Side-chain replacements in a minibinder against a cyanobacterial WD-repeat protein

The starting design is a 72-residue minibinder that lays three helices and a loop against a mostly helical patch of a WD-repeat protein from Cyanophyceae. All structures here are modeled, so read every effect on binding as a prediction rather than a measurement.

Target: MADPHPPDSEAWPESVTDIAGYNEQSLRTLVRALHLSPKGEFSLILVRCNEASLRERMRHRLRELSHLPIRELVLPASVKTLFTSIKTELGDEQPQALMIFGLESVSALDEVLTSANLVRPEFRKSFPFPLVLWVNDEIWPKLMRLVPDLTNWSAPSIKFSSPPDS

Starting binder: QRRRRFRSSPEELERLLERLFEQVDDEEFDQVFSRFFRRNRRRRRSGDDGSGYRSDAAEEAWAEFLEEYLSQ

The predicted pose of the binder on its target:
């Protein structure tokens, strides 16, 4: 029996929340942010996602929908600063966008985050493209506390939600 | 306000960073930060339990560190 209502609303009687629809809206917002970012300027995009499988699905869909050659960097646990990690990875390359993953694995996370805030003018000079930081809920409050000036340069975060039974 | 307060924070920090990057490569830059955090930990051992790095206090300490580093 095909019910025209979203399946999620039938599973949650009083809820009007549609997780798949919410994530589709978030994905469209991310694609728009990448496409509308001013060319030749630094911008920071913050993405919140707690599940690796959802992140991988959204990465795949993002590549299909954006049609941009998006560069990716997975931070090693031993990273010393975000700034030099990006510089070393890119060398002379100027990508149209860069996605950063792996903050949850960094051994000296508080120092890495603090250093990013302390050298924030250098991000604008060195990375004239959108920088997308993927974080989870463990990292998010640290980011807001330790990197307040750099994150103040970003638009509101983009969140991907997971179903409650996962 | 005390005389040791860093007054021209955004523009002066940017100038200090420009001077630093004229003197050091990326590997040396990471080492400069390692030295800064080691010193900053000693100065703030008055019971701060782990979050450690208030942004405004850290920025003042960083600018002071850079002025000393660059004046050698």
């Amino acid at each position: 029996m095909a019910d025209p209502h979203p399946p999620d609303s039938e599973a949650w009687p009083e809820s009007v929340t549609d997780i798949a629809g919410y994530n589709e809206q978030s994905l469209r917002t991310l694609v728009r942010a990448l496409h509308l970012s001013p060319k030749g300027e630094f911008s920071l995009i913050l993405v919140r996602c707690n599940e690796a499988s959802l992140r991988e699905r959204m990465r795949h869909r993002l590549r299909e929908l954006s049609h941009l050659p998006i560069r990716e960097l997975v931070l090693p646990a031993s990273v010393k600063t975000l700034f030099t990690s990006i510089k070393t990875e890119l060398g002379d390359e100027q990508p149209q966008a860069l996605m950063i993953f792996g903050l949850e694995s960094v051994s000296a996370l508080d120092e890495v985050l603090t250093s990013a805030n302390l050298v924030r003018p250098e991000f604008r000079k060195s990375f004239p493209f959108p920088l997308v930081l993927w974080v989870n809920d463990e990292i998010w409050p640290k980011l807001m506390r330790l990197v307040p000036d750099l994150t103040n340069w970003s638009a509101p975060s983009i969140k991907f939600s997971s179903p409650p039974d996962s | 306000q005390r005389r040791r307060r860093f007054r021209s924070s955004p523009e002066e920090l940017e100038r200090l960073l420009e001077r630093l990057f004229e003197q050091v490569d990326d590997e040396e830059f990471d080492q400069v930060f390692s030295r800064f955090f080691r010193r900053n930990r000693r100065r703030r051992r008055s019971g701060d339990d782990g979050s450690g790095y208030r942004s405004d206090a850290a920025e003042e300490a960083w600018a002071e560190f850079l002025e000393e580093y660059l004046s050698q």

Binder L17, F21, F29, F33, F36 and W62 cover a hydrophobic surface that includes target F83, L118 and V119. Around it, binder E14 and E18 form salt bridges with target K125, D26 with K87, and E59 with R120. Below, residues numbered 80 or higher belong to the target and the rest to the binder. Each design is compared with the template, meaning the best design so far.

Put simply, D30N, R41L and E59F are predicted to make this binder stick much less tightly. In helix 2, D30 hydrogen-bonds to target T81 and T84, while R41 only grazes E111. The replacements remove D30's charge and helix 3's salt bridge to R120, but with no reliable pose, their effects cannot be separated.

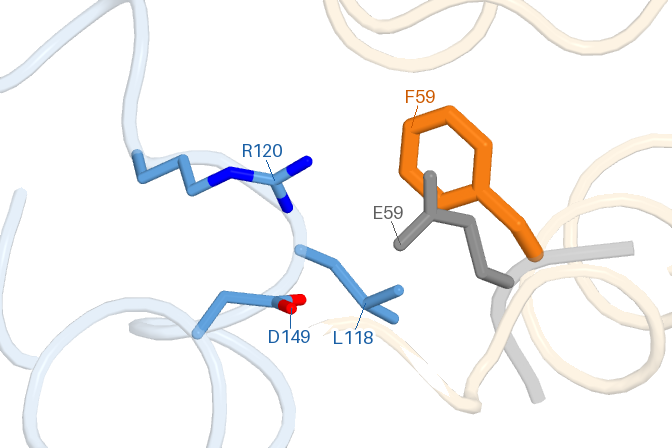
E59F near target L118, R120 and D149, with the old side chain gray, the new one orange and target residues blue. Only one of the repeated predictions is pictured each time, with dashes for its possible hydrogen bonds; the discussion ignores those that don't recur across predictions.

Upon D26L, F33I and W62F, the modeled complex forms more readily. L26 gives up the salt bridge but still packs against target K87, whose long side chain can suit leucine. I33 keeps only T81, releasing S115, L118 and V119. F62 loses tryptophan's hydrogen bond to the L118 backbone but touches both L118 and V119. These contacts do not clearly explain the gain. All three replacements enter the template.

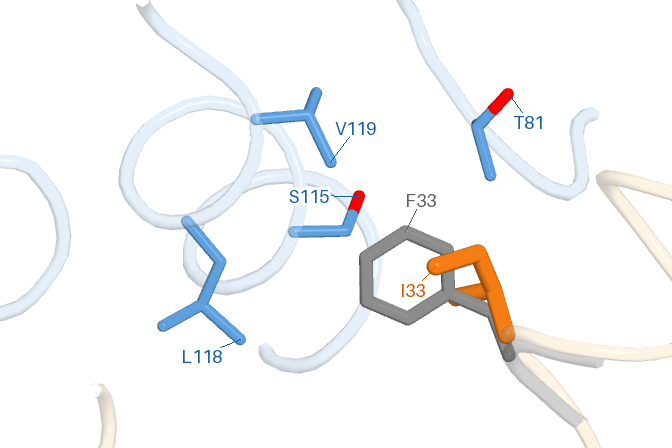
F33I beside target T81, S115, L118 and V119.

Predicted affinity following E18H, D30Y and S34D decreases sharply. The binder docks differently: H18 leaves target K125 for K80 and E111, Y30 lies against T114, and D34 finds no steady partner. Losing the polar anchors at 18 and 30 may be what displaces it.

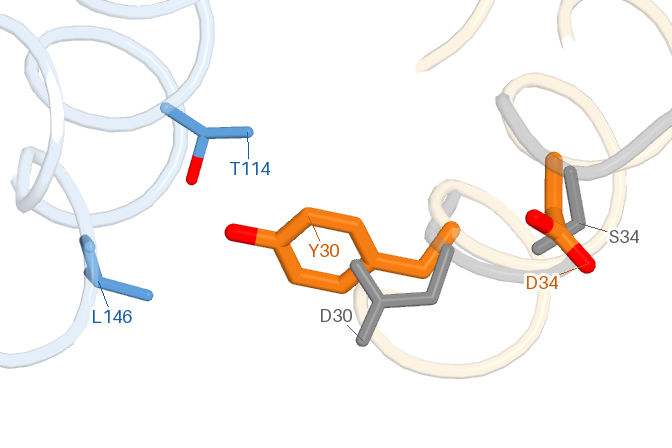
D30Y and S34D near target T114 and L146, with the old binder laid onto the new pose.

For the L26A, I33V and F62L variant, computed binding strength shrinks greatly. A26 contacts target T84 instead of K87, V33 keeps T81, and L62 holds L118 but loses V119. Every side chain gets smaller, which plausibly leaves the interface underfilled.

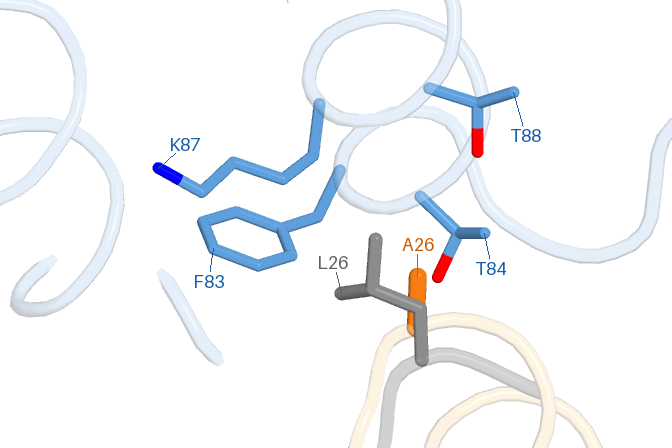
L26A near target F83, T84, K87 and T88.

Per the model, E18I, L26R and F29S probably lower affinity a great deal. Serine cannot reproduce F29's packing on target T81, F83 and V119, and isoleucine cannot pair with K125. R26 forms salt bridges with D110 and E111, but in a different pose, and these apparently do not compensate.

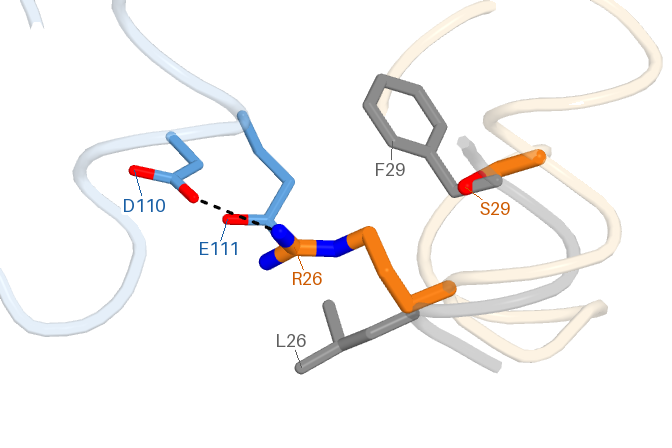
L26R and F29S with target D110 and E111, the old binder laid onto the new pose.

E18R, L26V and F37Y are expected to make the binder stick far less tightly. V26 still reaches target K87, and Y37 keeps its packing on E111, T114 and S115 while adding a hydrogen bond to the S115 backbone. The likeliest culprit is R18, which puts a positive charge beside K125 in place of a salt bridge.

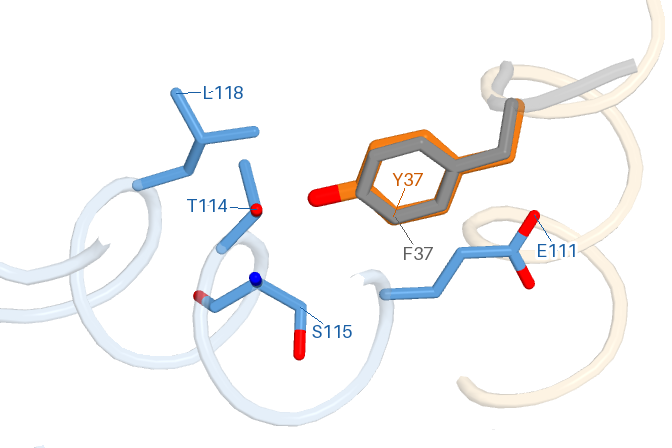
F37Y against target E111, T114, S115 and L118.

Upon L13H, E18V and I33A, the modeled complex forms much less readily. In helix 1, L13 barely reaches target L118, whereas E18 pairs with K125, which valine cannot do. Alanine also trims the side chain facing T81. No dependable pose emerges to test these explanations.

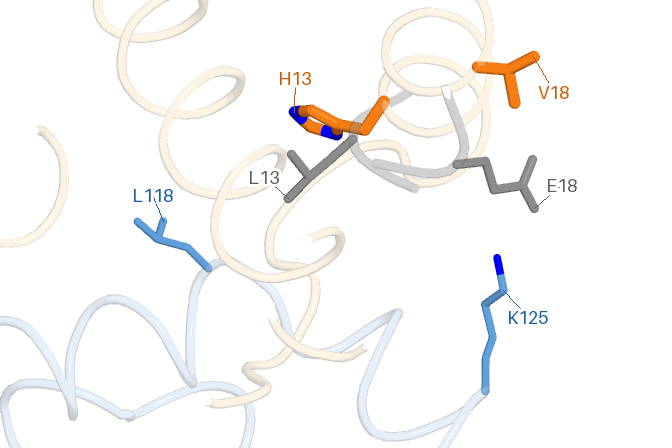
E18V and L13H near target L118 and K125, with the variant laid onto the template's pose.

Computed affinity following L17N, L26Q and I33H falls steeply, and the binder's placement becomes uncertain. In the template, L17 packs on target V119, P121 and E122, L26 on K87, and I33 on T81. Making all three polar may leave too little hydrophobic surface to bury.

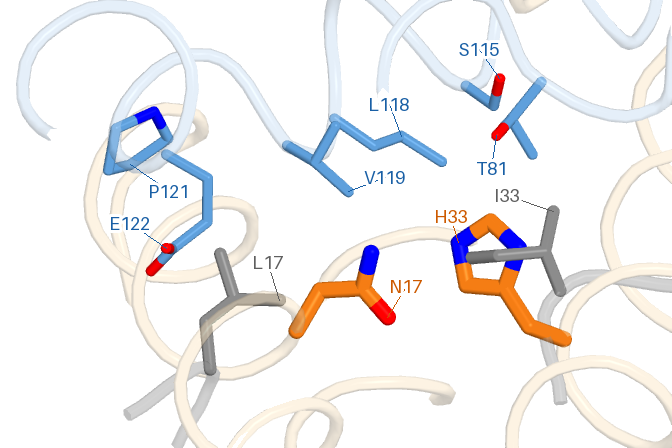
L17N and I33H near target T81, S115, L118, V119, P121 and E122, with the variant laid onto the template's pose.

For the E18R, D30S and F62I variant, predicted binding weakens greatly, with no trustworthy pose. Arginine again reverses the charge facing target K125, serine may be too short to bridge T81 and T84, and isoleucine removes the ring covering L118 and V119. Any of these could contribute.

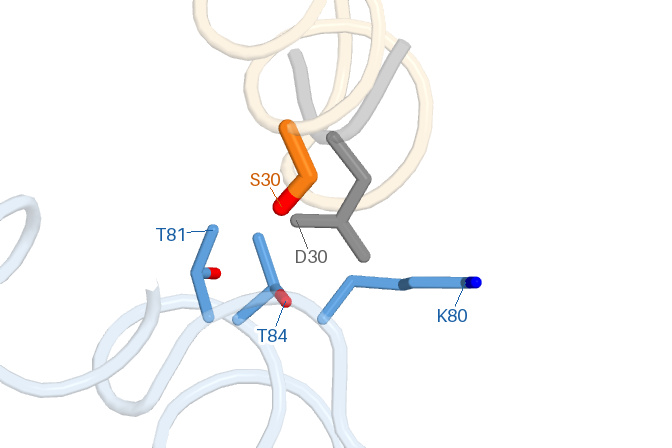
D30S near target K80, T81 and T84, with the variant laid onto the template's pose.

Per the model, E18D, F29I and S55A probably leave affinity about where it is. D18 keeps the salt bridge to target K125, though it sits near the like-charged E122. I29 trades the ring's contacts for T84, and A55, in helix 3, stays on P148 without serine's hydrogen bond to D149. The template is unchanged.

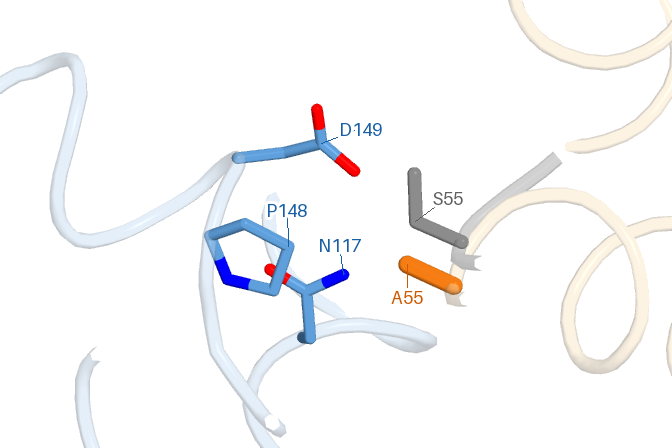
S55A near target N117, P148 and D149.

Put simply, L17R, N40L and S55V make the binder stick more tightly in the model. R17 keeps target P121 and hydrogen-bonds to the L118 backbone, although it lets go of V119 and E122 and approaches the positive R120. V55 trades the D149 hydrogen bond for packing on L146 alongside P148, a good chemical match for valine. Position 40 has no steady contact either way. Elsewhere, F21 gains V119 and loop residue Y53 engages D110 and E111. This becomes the template.

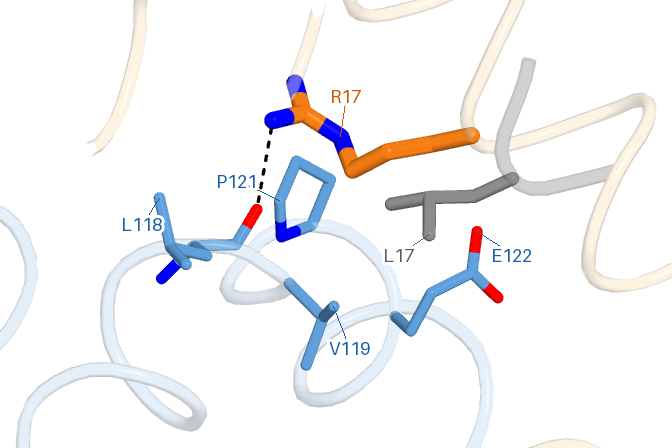
L17R beside target L118, V119, P121 and E122.

Upon F6K, R17L and Y53F, the complex is predicted to form about as readily. L17 recovers its earlier packing, F53 loses the hydrogen bond to target E111 and sits loosely, and position 6 stays off the interface. Neither the arginine nor the tyrosine hydroxyl looks essential.

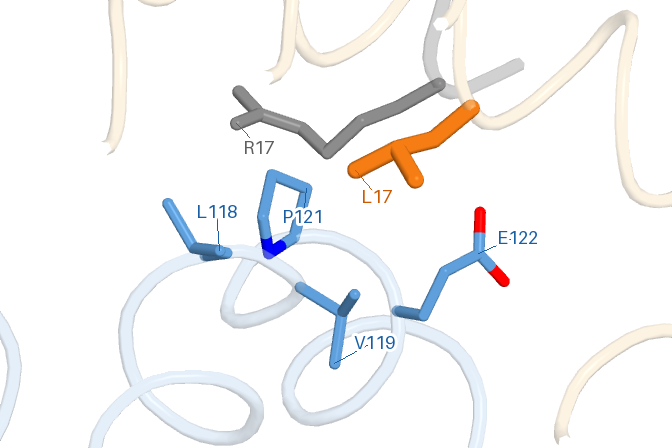
R17L beside target L118, V119, P121 and E122.

Modeled affinity following R17L, E18D and R44A is roughly maintained. L17 again packs on target V119, P121 and E122, D18 holds K125, and position 44 has no steady partner. The repeated tolerance of leucine suggests that the earlier gain owes more to V55 or L40 than to R17, though neither is tested alone. The template keeps R17.

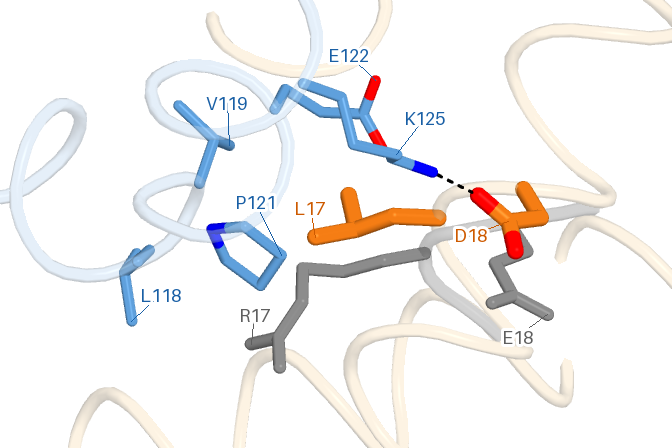
R17L and E18D near target L118, V119, P121, E122 and K125.

For the L26T, F37H and E59N variant, expected binding strength drops heavily. T26 keeps target K87 and gains T84 but loses F83. H37 hydrogen-bonds to the E111 backbone while leaving T114 and S115, and neutral N59 loses the R120 salt bridge. The new hydrogen bonding seems a poor trade for the lost packing and charge pairing.

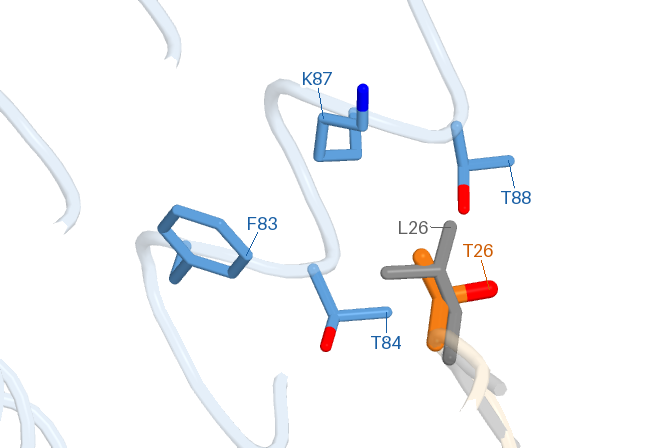
L26T near target F83, T84, K87 and T88.

Per the model, E18D, G50P and A58T probably make little difference to affinity. Aspartate again preserves the K125 salt bridge, loop position 50 makes no steady contact, and T58 packs on target L118, which alanine only brushes. The template stays.

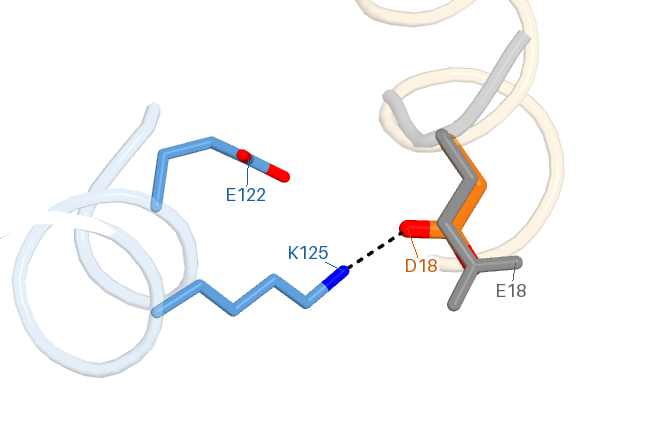
E18D between target E122 and K125.

E14K, F21L and D30R are predicted to loosen the binder's grip considerably. The pose shifts. K14 loses the salt bridge to target K125, L21 keeps E122 but loses F83 and V119, and R30 touches T84 without aspartate's hydrogen bonds. Two charge reversals near target lysines and a smaller core residue could all matter.

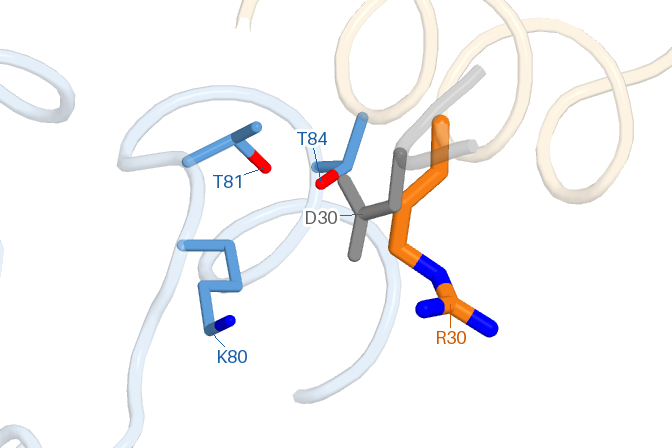
D30R near target K80, T81 and T84.

The best design overall carries L17R, D26L, F33I, N40L, S55V and W62F. It has a confidently modeled interface and is predicted to bind better than the starting design.

Best binder: QRRRRFRSSPEELERLRERLFEQVDLEEFDQVISRFFRRLRRRRRSGDDGSGYRVDAAEEAFAEFLEEYLSQ

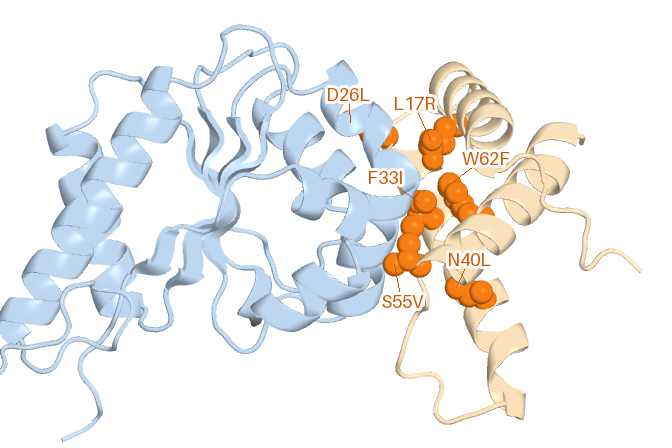
The whole final complex, with the target pale blue, the binder pale orange and side chains that differ from the start as orange spheres.

So what does this target want? Since replacements come in groups, each preference is an inference. The predictions favor a well-filled hydrophobic center: F21, L26 and F29 around target F83, I33 on T81, F36 and F62 on L118, F37 along T114 and S115, and V55 on L146 and P148. Position 17 accepts leucine or arginine, and 29 tolerates isoleucine.

Around that center, they favor acidic side chains: glutamate or aspartate at 18 and glutamate at 14 for target K125, aspartate at 30 for T81 and T84, and glutamate at 59 for R120. Every design that removes one of these charges is predicted to fare far worse. Avoid positive residues facing K125 or K80, and avoid shrinking several core side chains together or making them polar.